The starting design was a 72-residue minibinder that lay with two helices against the bacterial CRISPR-associated endoribonuclease Cas2.

Target sequence: MDTEKYKMGWLIVAFDLPVLTPAQRKAATDFRKYLLDDGYLMVQFSVYARPCVSFARQETHIERLKKAIPPEGSIRAIFVTRAQWERSFVMTGSPAAPTNPEEIPEQMQFW

Starting design: SNLTDEEIDTLRTLLRLGIGAVKSLEDKIQDLKDNGDPGDEEVIDMIAYYTEMKEDLEDYIREIIDTLEAAQ

The predicted pose of the binder on its target:
């Protein structure tokens, strides 16, 4: 049985866009709004992810991304299976570690 | 509505990510306010840039919440 056809995955998009000028910021904002409109959500600054249900849909998403990126930017798209996504780690660094660990929210354990 | 359990789990995952991302944006905005020159136009523009990003994200998070509530 080929179970790969039934596994929903994730398309992760990481980008590097300049934001020094108002025109660059507008272009970056327009791209981010495109990502949100196409079903992506922000994971981290400049890292967005969307559910992706088939390999054919992955290619279509990539072609649209190529057309949406501003000329001064770059993107990287990474496909992961549902199992890989569920095994991912969320690790948080702090510039100054709290001296009282009880101040760390328990909500972080649900990430 | 007619969401599958997998779709509900996916939406809950997106909601969790979005909430974390909003917190990161709030921290970035506060850092700019604390450490930036309040009269510097670039600092003002960057605060506005990240504030718009946060507000757009909050709108999509609300759509996710509304969708999950309608599915109950």
């Amino acid at each position: 049985m080929d179970t790969e056809k039934y596994k929903m995955g994730w398309l992760i998009v990481a980008f590097d866009l300049p934001v020094l000028t108002p025109a660059q910021r507008k272009a970056a904002t327009d791209f981010r709004k495109y990502l949100l409109d196409d079903g992506y959500l922000m994971v981290q600054f400049s890292v967005y992810a969307r559910p992706c249900v088939s390999f054919a849909r992955q290619e279509t998403h990539i072609e649209r991304l190529k057309k949406a990126i501003p000329p001064e930017g770059s993107i990287r798209a990474i496909f992961v299976t549902r199992a890989q996504w569920e095994r991912s780690f969320v690790m948080t660094g702090s510039p100054a570690a709290p001296t009282n660990p009880e101040e760390i929210p328990e909500q972080m354990q649900f990430w | 509505s007619n969401l599958t359990d997998e779709e509900i789990d996916t939406l809950r995952t997106l909601l969790r990510l979005g909430i974390g991302a909003v917190k990161s944006l709030e921290d970035k905005i506060q850092d700019l306010k604390d450490n930036g020159d309040p009269g510097d136009e670039e600092v003002i523009d960057m605060i506005a840039y990240y504030t718009e990003m946060k507000e757009d994200l909050e709108d999509y998070i609300r759509e996710i919440i509304d969708t999950l509530e309608a599915a109950q």

Helix 1 covered a largely hydrophobic surface. Its T10, L14 and L17 rested among target M8, W10, L41, V43, P51 and W85, while its A21, L25 and K28 lay over target M42 and F45. Helix 2 faced a more charged region, where binder D45, E52 and D56 formed salt bridges to a basic patch made of target R25, R32 and K33.

All structures here were computed, and every change in binding is a prediction rather than a measurement. Each design was built on and compared with the baseline, the best design up to that point.

## Design 1: T10M

T10M, in helix 1, was expected to help greatly. The threonine had touched target M8, W10 and P51. Methionine kept those neighbours and also reached target G9 and R82, suggesting that its longer, flexible, nonpolar side chain filled the site more completely. Elsewhere, binder E7 met target M8, and binder S24 and Y50 met target F45. This design became the baseline.

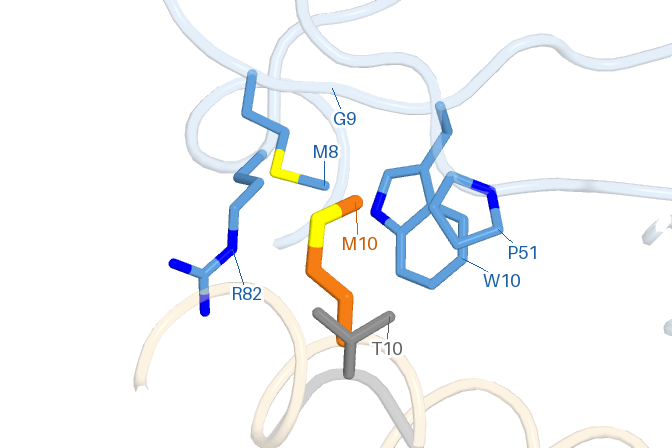
T10M, with the old side chain in gray, the new one in orange, and target M8, G9, W10, P51 and R82 in blue. Throughout, dashed lines are the polar contacts of just the one model drawn; only those that persist from model to model count as bonds in the text.

## Design 2: E52D

Shortening an acidic side chain in helix 2 with E52D was expected to hurt badly. Glutamate had formed a salt bridge with target K33, whereas aspartate paired with target R32. The charge was the same, so reach probably mattered: one methylene group can decide which partner a carboxylate finds. E52 was retained.

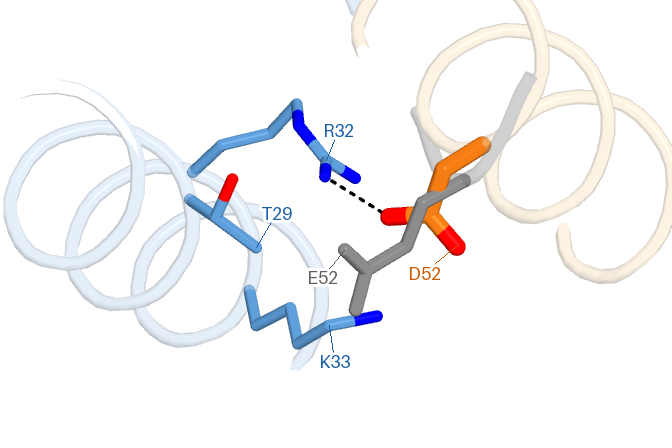
E52D beside target T29, R32 and K33.

## Design 3: Y49E

The helix 2 mutation Y49E was expected to hurt severely and was dropped. Tyrosine had rested against target V19 and R25, but the variant could not be placed reliably on the target. An acid near an arginine may look attractive, yet glutamate lacks the broad ring that probably made those contacts useful.

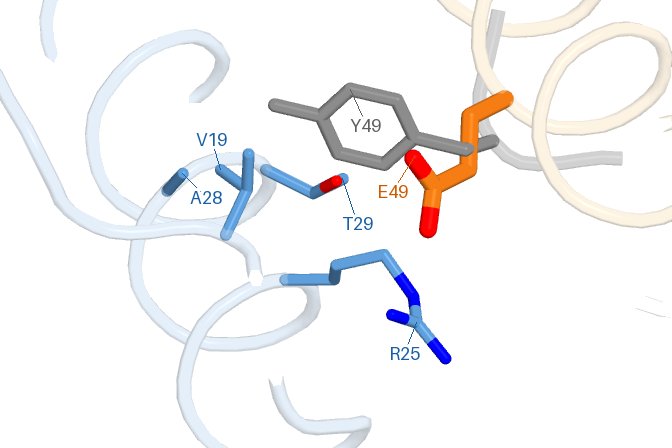
Y49E with target V19, R25, A28 and T29.

## Design 4: L14W

Enlarging a helix 1 side chain with L14W was expected to hurt a great deal. Leucine had sat against target W10, L41 and A49. Tryptophan spread to target G39, Y40, R50 and P51 and hydrogen-bonded to the backbone of A49. Touching more of the target need not mean fitting it better, and the rigid ring may have crowded this site. Leucine stayed.

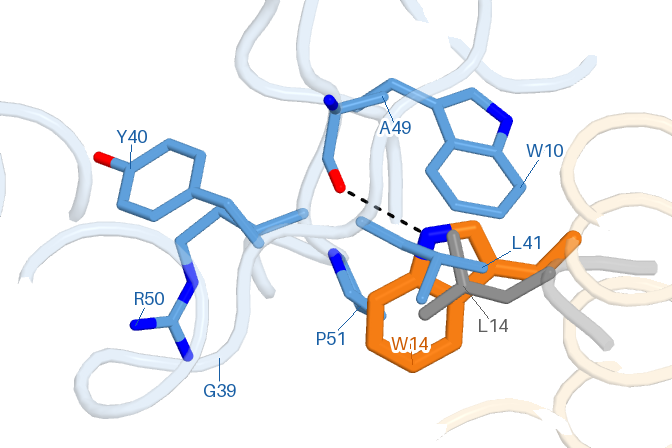
L14W among target W10, G39, Y40, L41, A49, R50 and P51.

## Design 5: S24F

With S24F in helix 1, binding was expected to be badly hurt, and the baseline stood. Serine had touched target F45, and phenylalanine reached both F45 and M42. However, binder L25 and K28 lost contact with target F45, and binder M53 shifted from target M42 to F45. The ring seems to have made its contacts at its neighbours' expense.

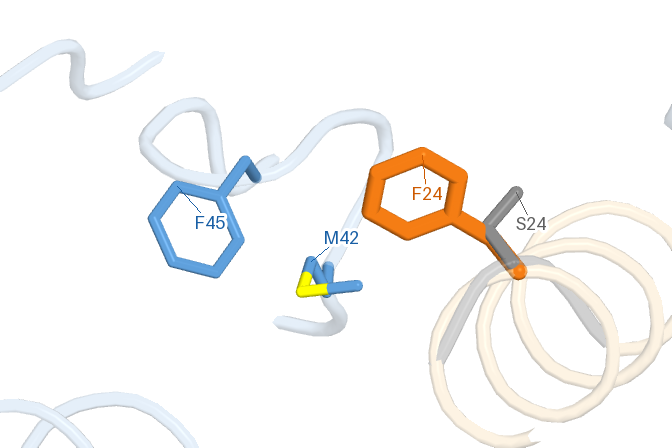
S24F near target M42 and F45, with the old binder laid onto the new pose.

## Design 6: L14F and D45H

Together, L14F in helix 1 and D45H in helix 2 were expected to hurt greatly. In the baseline, L14 lay against target W10, L41 and A49, and D45 formed a salt bridge with target R25. No trustworthy binding arrangement emerged for the variant. Added bulk and lost charge were both plausible causes, but they could not be separated, and neither mutation was kept.

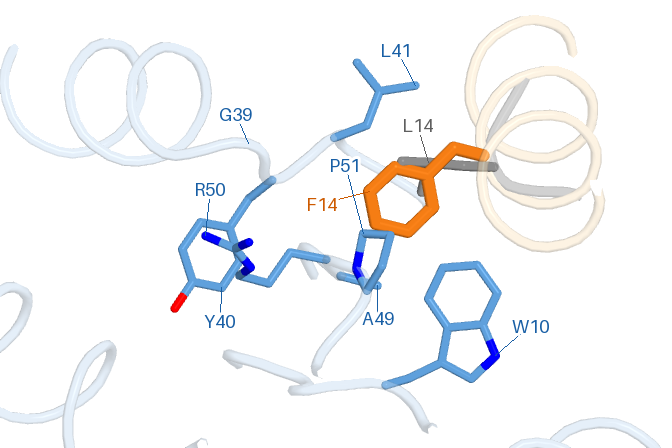
L14F near target W10, L41, A49 and P51, with the variant laid onto the earlier design's pose.

## Design 7: M10W and S24M

The helix 1 pair M10W and S24M was expected to hurt heavily and was set aside. At binder position 10, tryptophan still touched target M8 and P51 and added V53, but gave up target G9, W10 and R82. At position 24, methionine met target Q44 in place of F45. Either shift could have been responsible.

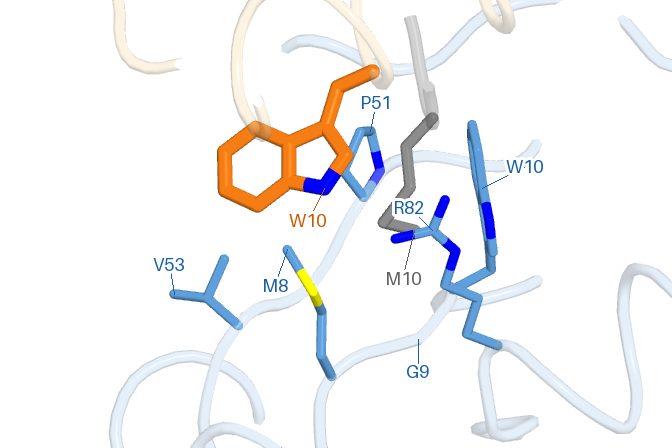
M10W with target M8, G9, W10, P51, V53 and R82.

## Design 8: L17F and L57N

Combining L17F in helix 1 with L57N in helix 2 was expected to hurt severely. Phenylalanine preserved the contacts with target V43 and W85 and added V90, while asparagine stayed on target M42 but lost L41. Placing a polar amide on a hydrophobic surface is often costly, though the larger ring could also have been at fault. Both leucines remained.

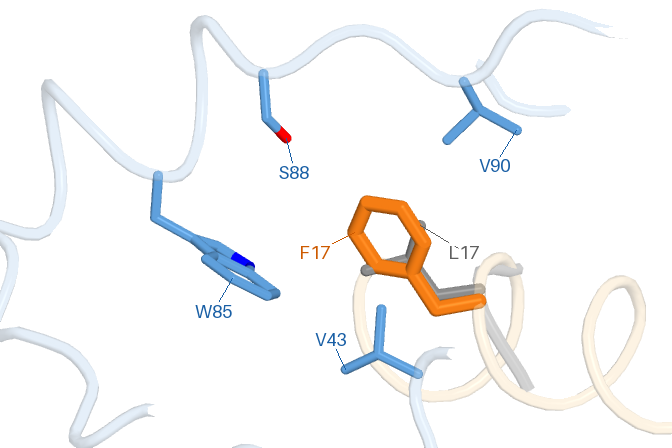
L17F near target V43, W85, S88 and V90, with the old binder superimposed on the new pose.

## Design 9: Y60F

Removing a hydroxyl from helix 2 with Y60F was expected to hurt greatly. Tyrosine had leaned on target L36 and D37 and hydrogen-bonded to D37. Phenylalanine lay against target L36, G39 and L41 without that bond, which suggests that nonpolar contact alone was insufficient here. The baseline was unchanged.

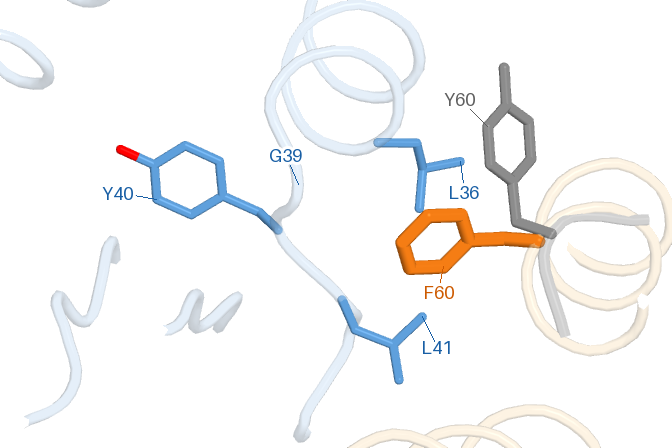
Y60F near target L36, G39, Y40 and L41, with the old binder laid onto the new pose.

## Design 10: Y60K

At the same position, Y60K was expected to help, and it joined T10M in the baseline. Lysine also gave up the bond to target D37, but it hydrogen-bonded to the backbone of target L36 and lay against L36 and L41. Read together, tyrosine, phenylalanine and lysine suggest that this position benefited from a hydrogen bond donor, whose partner did not have to be D37.

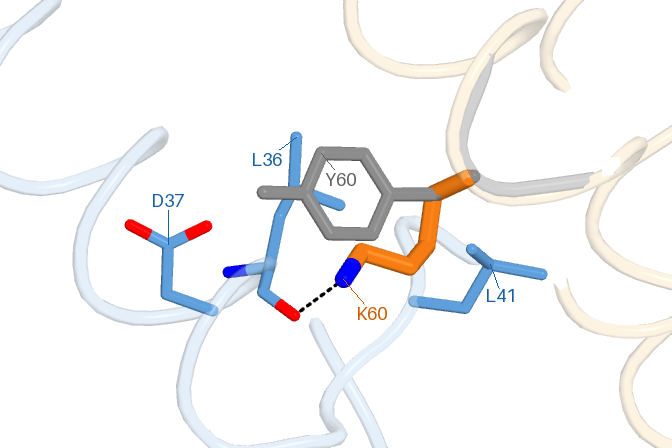
Y60K beside target L36, D37 and L41.

## Design 11: Y49F and I64V

Y49F and I64V, both in helix 2, were together expected to make little difference and were not adopted. Phenylalanine held the tyrosine's contacts with target V19 and R25 and added A28. The shorter valine only grazed target L41, where isoleucine had rested. The ring at position 49 may therefore have mattered more than its hydroxyl, although the mutations could have offset each other.

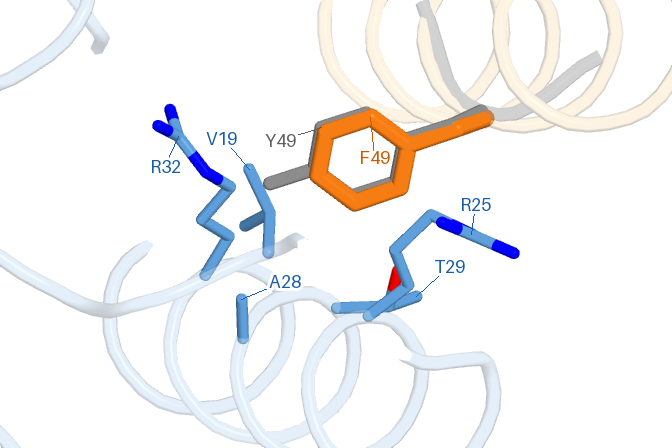
Y49F with target V19, R25, A28, T29 and R32.

## Design 12: L14Y and Y49Q

Pairing L14Y in helix 1 with Y49Q in helix 2 was expected to hurt badly. Tyrosine at position 14 exchanged target A49 for P51 and hydrogen-bonded to the backbone of target G39. Glutamine left target V19 and R25 to bond with T29. The new hydrogen bonds apparently did not compensate for the altered packing. Neither mutation could be blamed alone, and both were discarded.

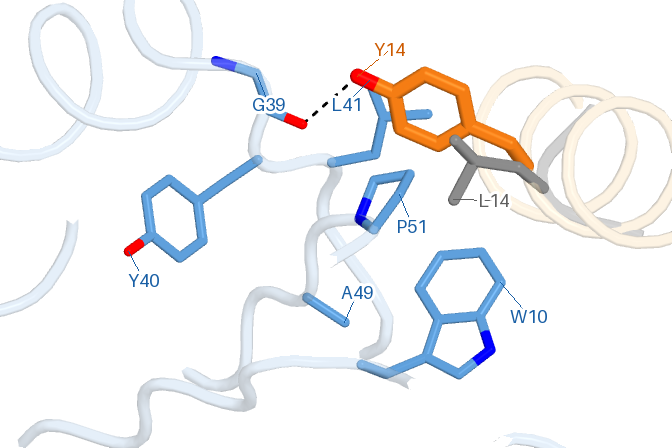
L14Y near target W10, G39, L41, A49 and P51, with the old binder superimposed on the new pose.

## Design 13: L25R

L25R, in helix 1, was expected neither to help nor to hurt. Leucine had touched target M42 and F45, while arginine kept only F45. Binder S24 and K28 came away from that ring as binder M53 moved onto it. Arginine's hydrocarbon stem may have partly stood in for leucine. The baseline stayed as it was.

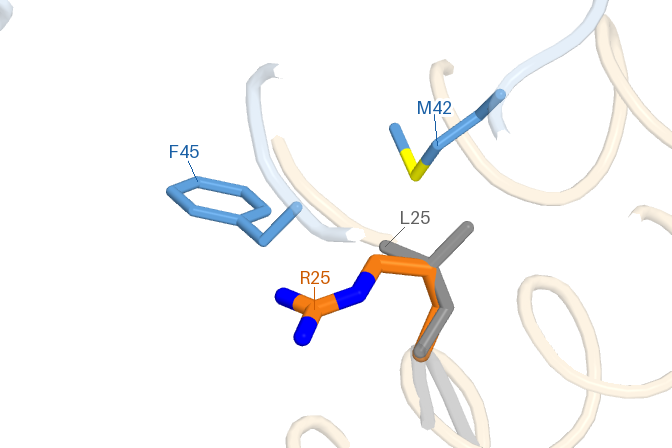
L25R beside target M42 and F45.

## Design 14: L25V and E42K

The combination of L25V in helix 1 and E42K in helix 2 was expected to help, and both were carried forward. Valine touched target M42 and F45, as leucine had. Position 42 stayed peripheral, with glutamate skimming target L20 and lysine skimming L20 and R25. Binder L57 and I64 lost contact with target L41. These contacts did not explain the gain, and neither mutation could be credited alone.

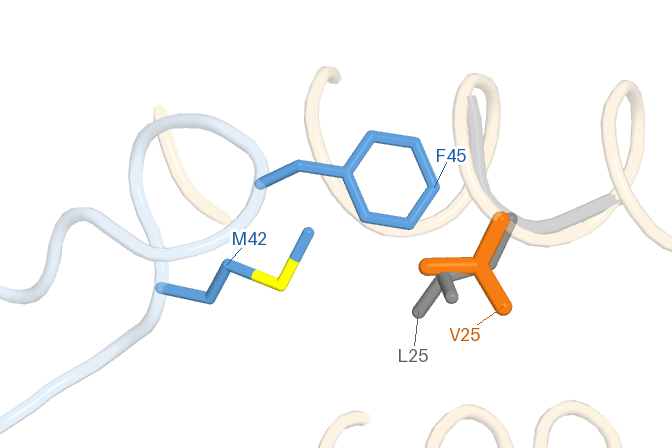
L25V with target M42 and F45.

## Design 15: D56N

Little change was expected from D56N in helix 2. Asparagine remained against target K33 but could not form the aspartate's salt bridge. That charge pair apparently contributed little, perhaps because binder E52 also paired with K33. The baseline kept D56.

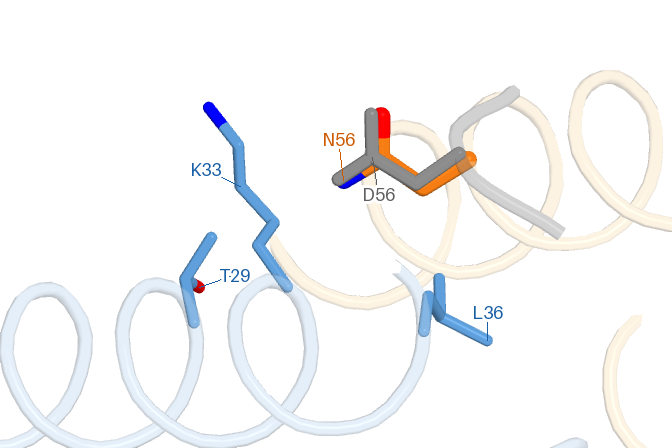
D56N near target T29, K33 and L36.

## Design 16: D9E

Lengthening an acid in helix 1 with D9E was expected to leave binding about the same. Both side chains only brushed target R82, so the extra reach brought no firm interaction. The mutation was not kept.

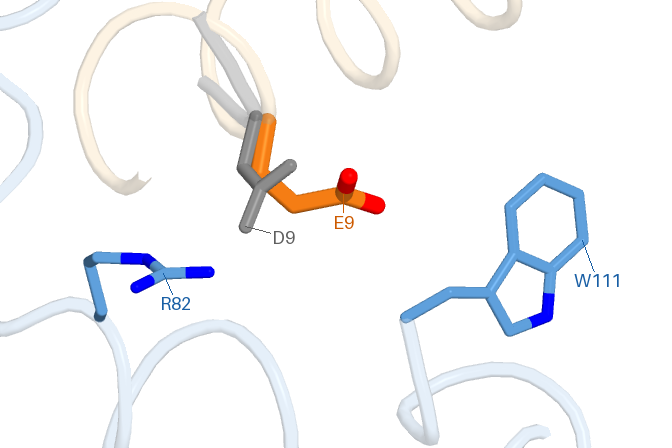
D9E with target R82 and W111.

## Design 17: K42D

The charge reversal K42D, in helix 2, was expected to have no clear effect. Lysine had been at the fringe of target L20 and R25, and aspartate made no consistent contact. K42 stayed, though the result suggests that a positive charge was not important there.

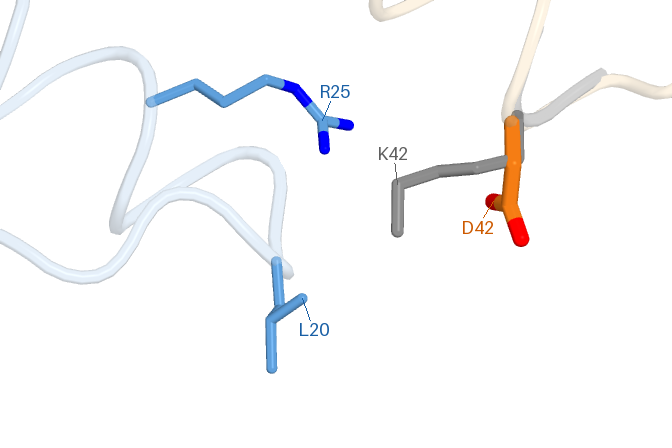
K42D near target L20 and R25.

## Design 18: L14I

With L14I in helix 1, binding was expected to be essentially unchanged. Isoleucine touched target W10, L41 and A49 just as leucine had, consistent with a site suited to an aliphatic side chain of this size. Leucine was retained.

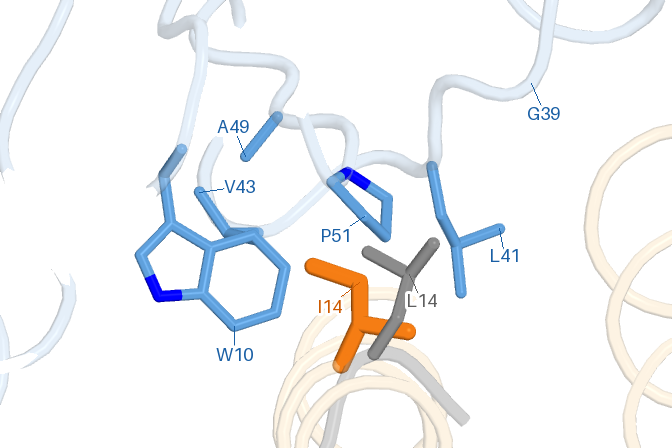
L14I among target W10, G39, L41, V43, A49 and P51.

## What the predictions favored

Design 14 was the best overall, carrying T10M, L25V, E42K and Y60K. It was predicted to bind far better than the starting design, and its interface was modelled with confidence.

Final design: SNLTDEEIDMLRTLLRLGIGAVKSVEDKIQDLKDNGDPGDEKVIDMIAYYTEMKEDLEDKIREIIDTLEAAQ

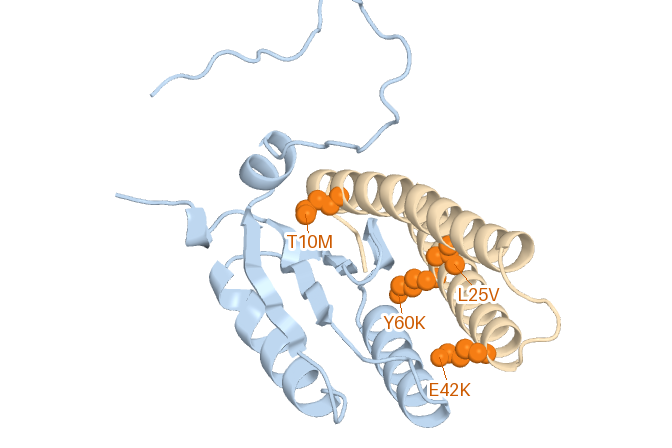
The whole final complex, with the target in pale blue, the binder in pale orange, and side chains that differ from the start as orange spheres.

On binder helix 1, the predictions favored nonpolar side chains of moderate size. Methionine at position 10, against target M8, W10 and P51, gave the largest gain. Position 14 suited leucine or isoleucine, and L17 covered target V43 and W85. Near target M42 and F45, a small serine was preferred to phenylalanine at position 24, whereas position 25 was more tolerant. Every design that added an aromatic ring to this helix fared much worse, although only L14W and S24F were tested alone.

On helix 2, the predictions favored an aromatic ring at position 49 against target V19 and R25, a glutamate at 52 long enough to reach target K33, and a hydrogen bond donor at 60, preferably lysine, beside target L36. Leucine remained the safer choice at 57, while positions 42 and 56 tolerated changes in charge. The changes to avoid were adding bulky rings to helix 1, replacing the ring at 49 with an acid, shortening the acid at 52, and leaving position 60 without a polar group.